Researcher: The target is a DUF167 domain-containing protein from the Patescibacteria group: MEQTTYIHVRVSTKGRSESIEKKKDTYYITVKEKPERGAANKRVREILAQTLHGNPKEFRLVKGGTSPSKTYLFTNHSHHEN

The starting antibody Fv, with heavy (HC) and light (LC) chains each numbered sequentially, is: VH: DVQLQESGPSLVKPSQTLSLTCSVTGDSISTGNWSWIRKFPGNRLEYMGYVLSRGAKGYNPSLKSRISITRDTSKNQYYLDLNSVTTEDTATYYCANLNKDYWGQGTLVTVSA VL: DIVLTQSPATLSVTPGNSVSLSCRASQSVHTRLHWYQQKSHESPRLLIKAASTLVSGIPSRFSGSGSGTDFTLSINSVETEDFGMYFCQQIQGFPVTFGGGTKLEIK

The predicted pose of the binder on its target:
């Protein structure tokens, strides 16, 4: 059975350096990508996957598409990665 | 075969900066999650933080602004700097890539006056 | 941080007997929990990933079970090379955290 968790993110687009910091229940993520449609979201998913040791496809944006405040659904599988 | 090797001083004085190097052979640090983990006397393990291939960094809040993890992809090395150390920072330090199950052999760093 | 509590702290066993080691999480980690063995002066060795998946090359006498907050590492018929420290590790939340360890020693 799949297990799911909501991941709350605040995104900054700066274009200089990337970072991630967790404060309480929110990840504060800075990406280099401009706030173009889809580009920042794709990079945030990659950073979350590397940080939480998962696959980008396990993180689906469910709230805040064009907003800096975003919510991702993290689908926790009990499978190994190949 | 992939090898991670920690190097740096084994003794550091309080208030100084502890600086370590992880040299990686057999795989490239240009992708993946490259981390530092330490084991205190008494066998408590602490994840310190990581750097990603594009330079994104995530640090354990317990280390706040004292920690810096950086990389040099041309040398295939990444680094730990821990500022303002105290005797409580005495530990065995490991470099690791948890996604690939890579671990260095560890290096003991003692913080003593 | 997600706290992992391992029990017992020390487990004395005669080779050939079976043992179970406990790891409890302060909040659900689903199945994103790994088990490591660490012998003196060695780096940690991954035994079980994702709560129950035996890592290639690890003897089948090791097994893992559990999900959510309660996890068990079982060693069926302990061998002399199994003595050492055992740690659980969660990767559900950042930072990654480890349990305090269980020392498996000869009785």

Modeller: All structures and binding outcomes here are computed, not measured.

Researcher: LC Gly93 only grazes target Tyr27 and Leu52. Is LC Gly93→Asp predicted to bind more tightly or more loosely?

Modeller: More tightly, so this becomes the parent sequence. Asp93 forms a salt bridge with target Lys22 and a hydrogen bond to Tyr27. The carboxylate probably helps by engaging polar partners that glycine cannot reach.

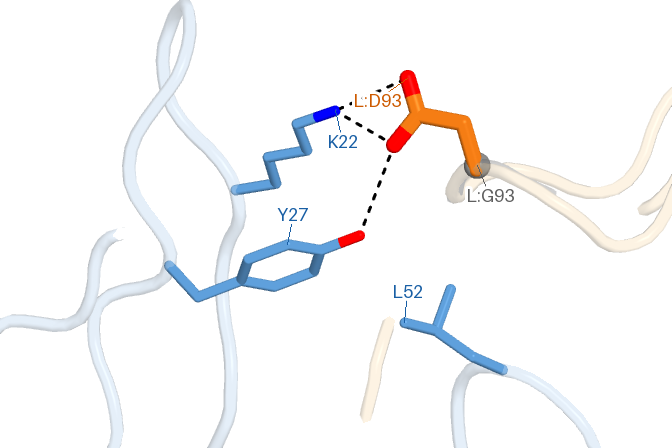
LC Gly93→Asp near target Lys22, Tyr27 and Leu52, with the old side chain gray, the new one orange and target residues blue. Only one of the repeated predictions is pictured each time, with dashes for its possible hydrogen bonds; only those that persist from model to model count as bonds in the text.

Researcher: Take HC Ser53→Asn + HC Gly58→Lys + HC Asn99→Arg + LC Arg32→Ala. Ser53 has no stable contact, Gly58 brushes target Ile20, and Asn99 hydrogen-bonds to target His53. Arg32 bonds to the target's Leu52 backbone and lies against Phe74 and Asn76. Would this bind less well than the parent sequence?

Modeller: Yes, it is predicted to bind far less well, and no reliable pose emerges. Losing Arg32's contacts may contribute, but the four substitutions cannot be separated.

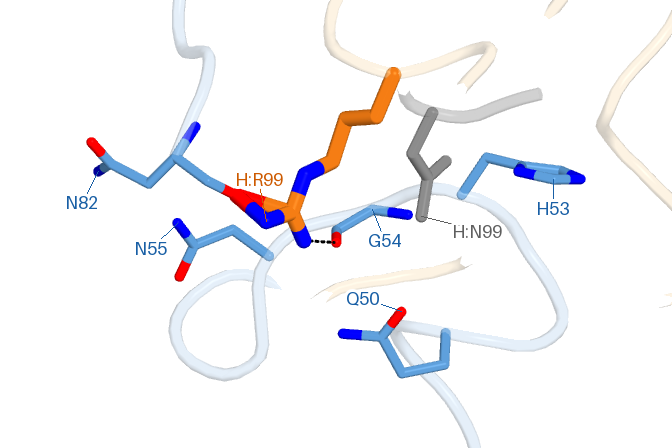
HC Asn99→Arg near target Gln50, His53 and Gly54.

Researcher: HC Asn33 hydrogen-bonds with target Gln50, and LC Ile91 rests on target His53. Which way does HC Asn33→Gln + LC Ile91→Thr shift affinity?

Modeller: Downward, by the prediction. Gln33 keeps a bond to the Gln50 backbone and Thr91 still meets His53, but LC Arg32 trades the target's Leu52 backbone for that of Thr75. That shift, or threonine's smaller nonpolar surface, could be responsible.

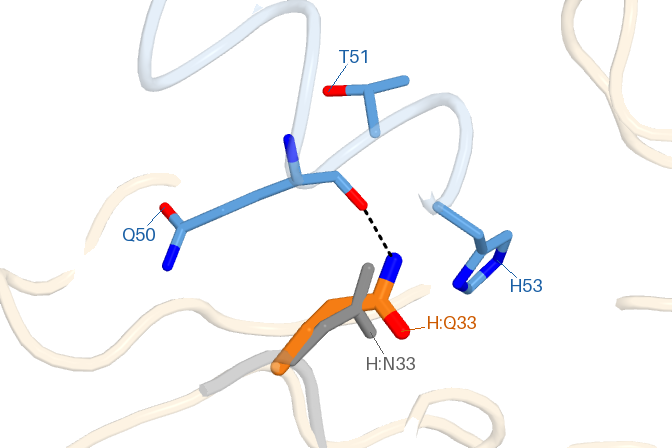
HC Asn33→Gln near target Gln50, Thr51 and His53.

Researcher: LC Thr53, in CDR-L2, has no lasting target contact. Does LC Thr53→Gln strengthen or weaken binding?

Modeller: Neither; predicted binding stays about the same, and Thr53 stays. Glutamine just reaches target Ser78, so the position seems peripheral.

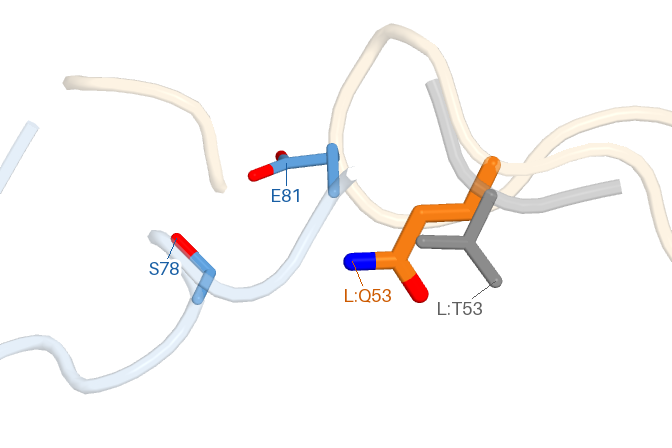
LC Thr53→Gln near target Ser78 and Glu81.

Researcher: HC Lys57 pairs backbone to backbone with target Ile20. Does HC Lys57→Ile bind less well?

Modeller: No, about as well in the prediction, and it is not carried forward. Ile57 keeps that bond and adds another to target Glu18. Both use the main chain, which probably explains why the side chain matters little.

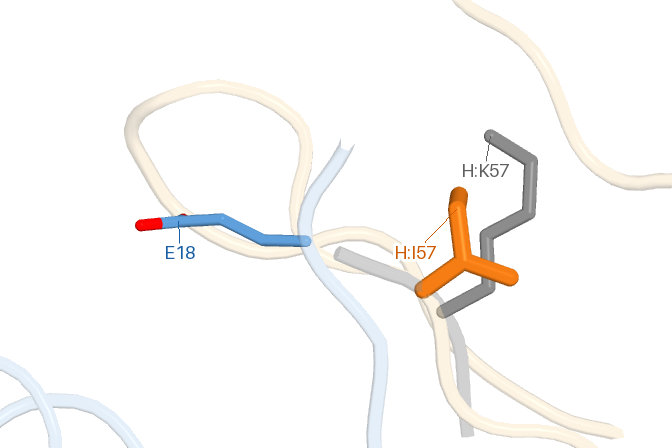
HC Lys57→Ile near target Glu18.

Researcher: Consider HC Arg54→Tyr + LC His30→Asn + LC Arg32→Tyr + LC Phe94→Glu. On the target, Arg54 forms salt bridges with Glu18 and Glu33, His30 bonds to Gln3 and Thr5, Arg32 holds Leu52, Phe74 and Asn76, and Phe94 covers Tyr27 and Thr51. Tighter or looser?

Modeller: Much looser, as modelled, with no dependable pose. Removing salt bridges while putting a charge where an aromatic ring sat could be costly, though no single cause is isolated.

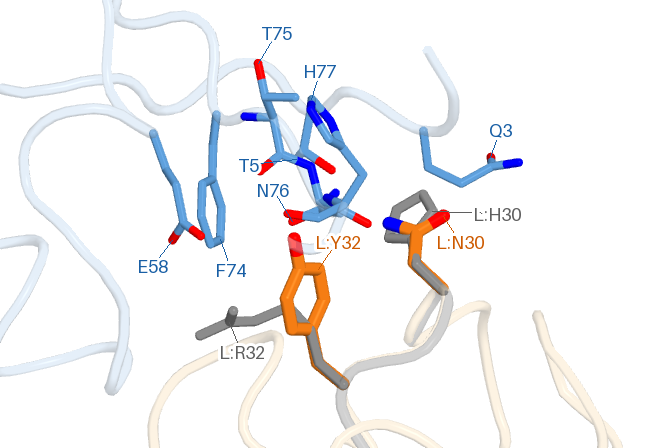
LC Arg32→Tyr + LC His30→Asn, overlaid on the parent pose, near target Gln3, Thr5, Phe74 and Asn76.

Researcher: Now HC Tyr50→Val + HC Arg54→Thr + HC Asn99→Arg + LC His30→Tyr. Tyr50 hydrogen-bonds to target Thr51, while Arg54 engages target Glu18 and Glu33, Asn99 engages His53, and His30 engages Gln3, Thr5 and Asn76. Would this bind less well?

Modeller: No, it is predicted to bind better, and all four substitutions enter the parent sequence. Val50 loses steady contact and Thr54 only skims the target. However, Arg99 lies along target His53 and Gly54, bonding to both backbones, and Tyr30 rests on target Thr5 and Asn76. Arginine's reach to backbone carbonyls may outweigh the losses, but credit belongs to the set.

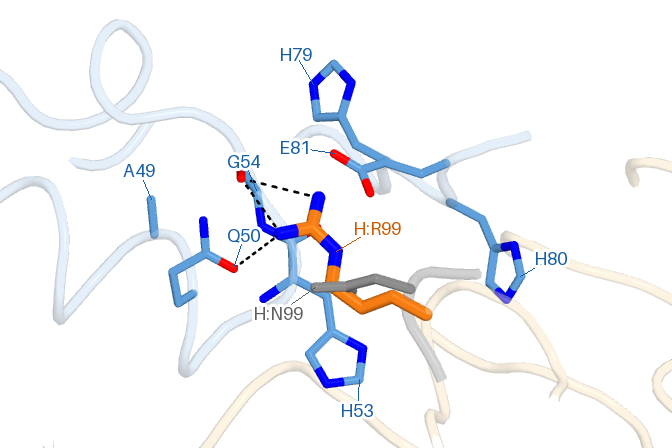
HC Asn99→Arg near target Gln50, His53 and Gly54.

Researcher: HC Asn33 now bonds to target Gln50, and HC Thr54 lightly touches target Glu18, Arg43 and their surroundings. Which way does HC Asn33→Gln + HC Thr54→Arg move affinity?

Modeller: Upward; predicted affinity rises, and this becomes the parent sequence. Arg54 regains its salt bridges to target Glu18 and Glu33, despite lying against the like-charged Arg43. Gln33 bonds to the target's Gln50 backbone and touches His53, and HC Ser53 gains hydrogen bonds to Arg43. The restored charge pairing is a plausible driver, though Gln33 may share the credit.

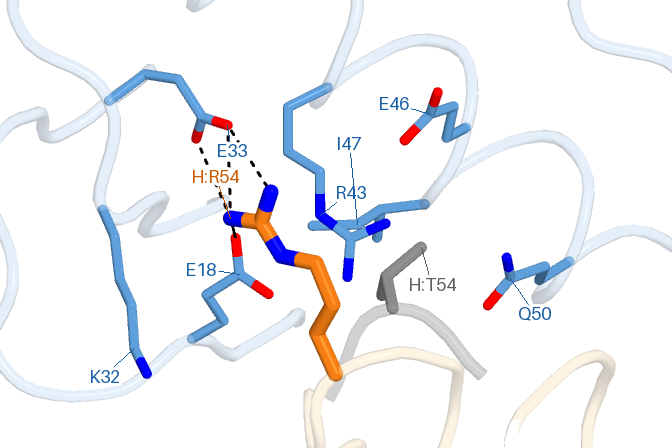
HC Thr54→Arg near target Glu18, Glu33 and Arg43.

Researcher: HC Ala56 nestles against target Glu18 and Ile47. Does HC Ala56→Asn strengthen or weaken binding?

Modeller: It is predicted to weaken it. Asn56 keeps Glu18 but loses Ile47, and HC Ser53 lets go of target Arg43. A compact nonpolar group probably fits beside Ile47 without disturbing the loop.

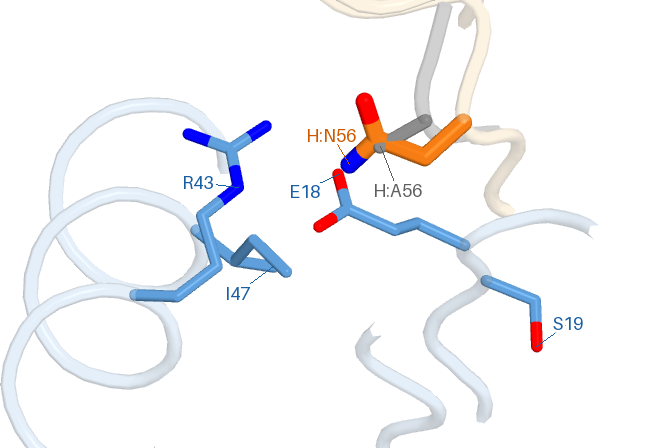
HC Ala56→Asn near target Glu18, Arg43 and Ile47.

Researcher: With Ala56 still on target Glu18 and Ile47, and Arg32 on target Leu52, Phe74 and Asn76, does HC Ala56→Arg + LC Arg32→Thr bind less well?

Modeller: Yes, far less well in the prediction, without a trustworthy pose. Arginine may crowd alanine's niche, and threonine may be too short to replace Arg32. Either or both could matter.

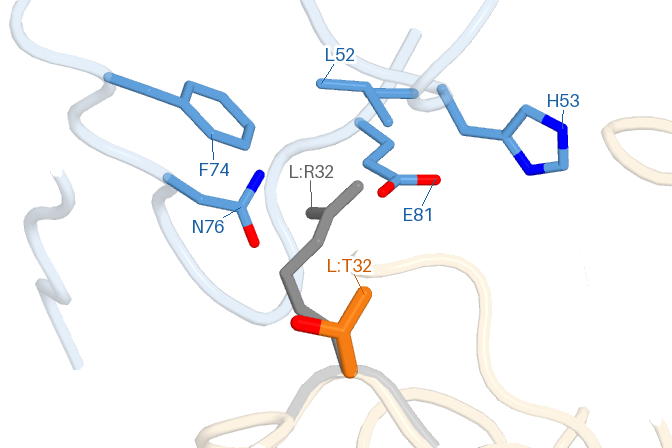
LC Arg32→Thr, overlaid on the parent pose, near target Leu52, Phe74 and Asn76.

Researcher: Next is HC Gln33→Asn + HC Arg54→Lys + HC Leu98→Tyr + LC Arg32→Leu. On the target, Gln33 contacts Gln50 and His53, Arg54 bridges Glu18 and Glu33, Leu98 grazes His53, and Arg32 spans Leu52, Phe74 and Asn76. Tighter or looser?

Modeller: Predicted binding is much looser. Lys54 pairs with target Glu46 instead, Asn33 hardly reaches Gln50, Leu32 only brushes Asn76, and HC Ser53 loses its bonds to Arg43. Tyr98 gains a bond to the target's Thr51 backbone, but the accumulated polar losses probably dominate.

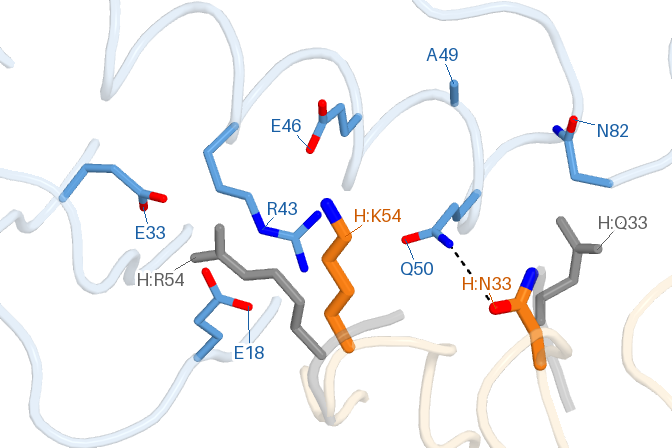
HC Arg54→Lys + HC Gln33→Asn near target Glu18, Glu33, Glu46 and Gln50.

Researcher: Take LC Tyr30→Asn + LC Ile91→Tyr + LC Asp93→Met + LC Phe94→Tyr. Tyr30 lies on target Gln3 and Thr5, and Ile91 on His53. Asp93 and Phe94 both engage target Lys22 and Tyr27, with Phe94 also on Thr51. Would this bind less well?

Modeller: No, it is expected to bind about as well, so the parent sequence stands. Met93 touches Lys22 without a salt bridge, and Asn30 keeps only Gln3. Tyr91 adds a hydrogen bond to target Glu81, while Tyr94 preserves the contacts with Tyr27 and Thr51. Gains and losses may cancel.

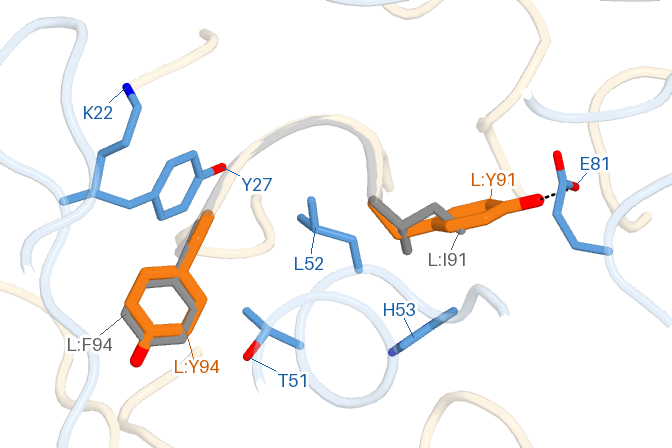
LC Phe94→Tyr + LC Ile91→Tyr near target Tyr27, Thr51, His53 and Glu81.

Researcher: HC Leu98 makes only slight contact with target His53. Which way does HC Leu98→Arg shift affinity?

Modeller: Sharply downward, in the prediction. Arg98 hydrogen-bonds to His53, yet HC Gln33 loses its bond to target Gln50 and HC Ser53 its bonds to Arg43. A bulky cation beside HC Arg99 may unsettle the fit, though the contacts do not fully explain so large a drop.

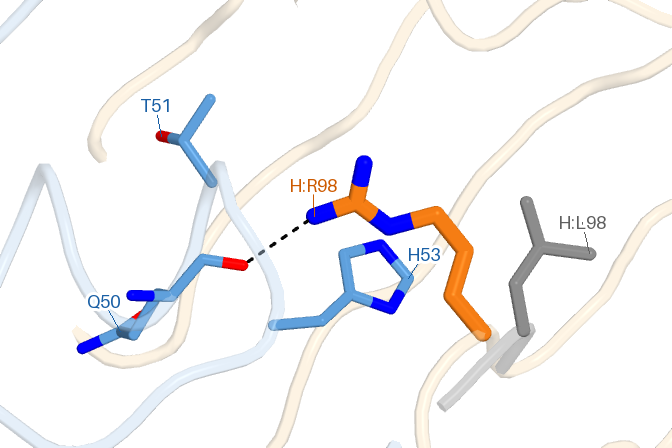
HC Leu98→Arg near target Gln50, Thr51 and His53.

Researcher: Arg54 pairs with target Glu18 and Glu33, and Ala56 touches Glu18 and Ile47. Does HC Arg54→Ser + HC Ala56→Ser strengthen or weaken binding?

Modeller: It is predicted to weaken it. Both serines hydrogen-bond to Glu18, and Ser54 also to target Arg43. These neutral bonds apparently fail to replace the salt bridges, the Ile47 contact and HC Ser53's bonds to Arg43, all of which go.

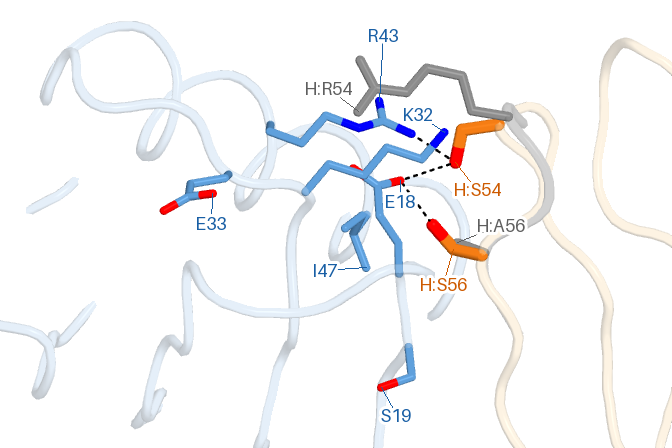
HC Arg54→Ser + HC Ala56→Ser near target Glu18, Glu33, Arg43 and Ile47.

Researcher: Gln33 bonds to the target's Gln50 backbone and touches His53, while Phe94 covers target Lys22, Tyr27 and Thr51. Does HC Gln33→Phe + LC Phe94→His bind less well?

Modeller: Yes, predicted binding falls. Phe33 leans on Gln50 but its ring cannot supply the hydrogen bond. His94 keeps Tyr27 and Thr51 while losing Lys22. The missing bond or the smaller, more polar ring at 94 might account for it.

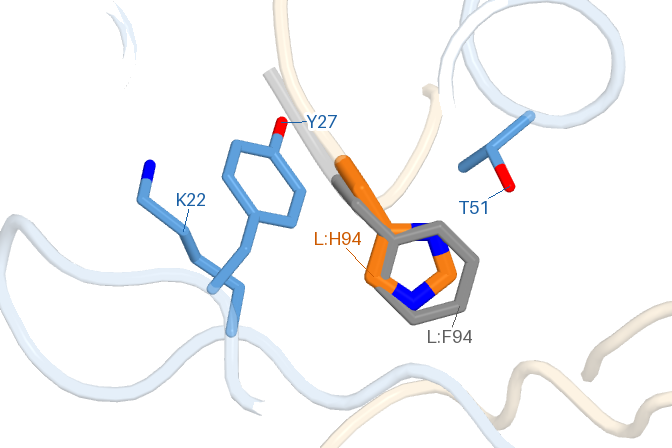
LC Phe94→His near target Lys22, Tyr27 and Thr51.

Researcher: Tyr30 rests on target Gln3 and Thr5, and Arg32 holds target Leu52, Phe74 and Asn76. Is LC Tyr30→Leu + LC Arg32→Tyr tighter or looser?

Modeller: Neither; it is modelled to bind about as well, and the parent sequence is retained. Leu30 touches Gln3, while Tyr32 lies against target Asn76 and His79. Aromatic contact may compensate for arginine's hydrogen bonds, so Arg32 is not indispensable in this setting.

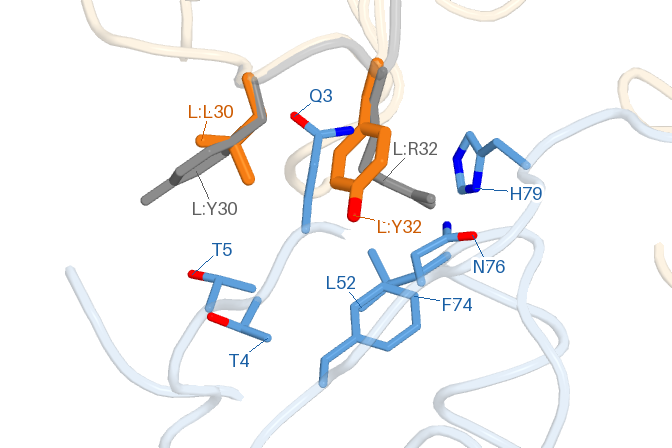
LC Arg32→Tyr + LC Tyr30→Leu near target Gln3, Thr5, Asn76 and His79.

Researcher: Which design comes out best overall?

Modeller: The one carrying HC Asn33→Gln + HC Tyr50→Val + HC Asn99→Arg + LC His30→Tyr + LC Gly93→Asp, with HC Arg54 restored. It is predicted to bind far better than the starting Fv, with a confidently modelled interface.

Its sequence is: VH: DVQLQESGPSLVKPSQTLSLTCSVTGDSISTGQWSWIRKFPGNRLEYMGVVLSRGAKGYNPSLKSRISITRDTSKNQYYLDLNSVTTEDTATYYCANLRKDYWGQGTLVTVSA VL: DIVLTQSPATLSVTPGNSVSLSCRASQSVYTRLHWYQQKSHESPRLLIKAASTLVSGIPSRFSGSGSGTDFTLSINSVETEDFGMYFCQQIQDFPVTFGGGTKLEIK

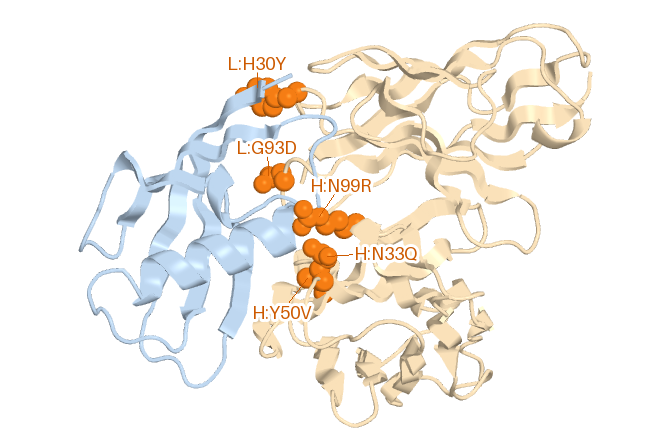
The whole final complex, with the target pale blue, the binder pale orange and side chains that differ from the start as orange spheres.

Researcher: What does this target want from a binder?

Modeller: In CDR-H2, the predictions favor arginine at HC 54 between target Glu18 and Glu33, although threonine appeared in one improved design. They also favor compact alanine at HC 56 and leucine at HC 52 against target Ile47, with HC Ser53 free to bond to Arg43. HC 57 works through its backbone. Around target Gln50, His53 and Gly54, the long hydrogen-bond donors HC Gln33 and Arg99 are favored in combination, though each also appeared in a poorer design.

On the light chain, the clearest single predicted gain is an acid at LC 93 facing target Lys22 and Tyr27. Beside it, phenylalanine or tyrosine suits LC 94. LC 32 appears to need a large side chain, arginine or in one setting tyrosine, while LC 30 is more permissive.

The predictions argue against arginine at HC 98 and larger polar residues at HC 56. Designs with alanine, threonine or leucine at LC 32 also fared badly, always alongside other substitutions. A new hydrogen bond is not enough in itself: several designs gain one, lose their neighbours' contacts, and are predicted to bind less well.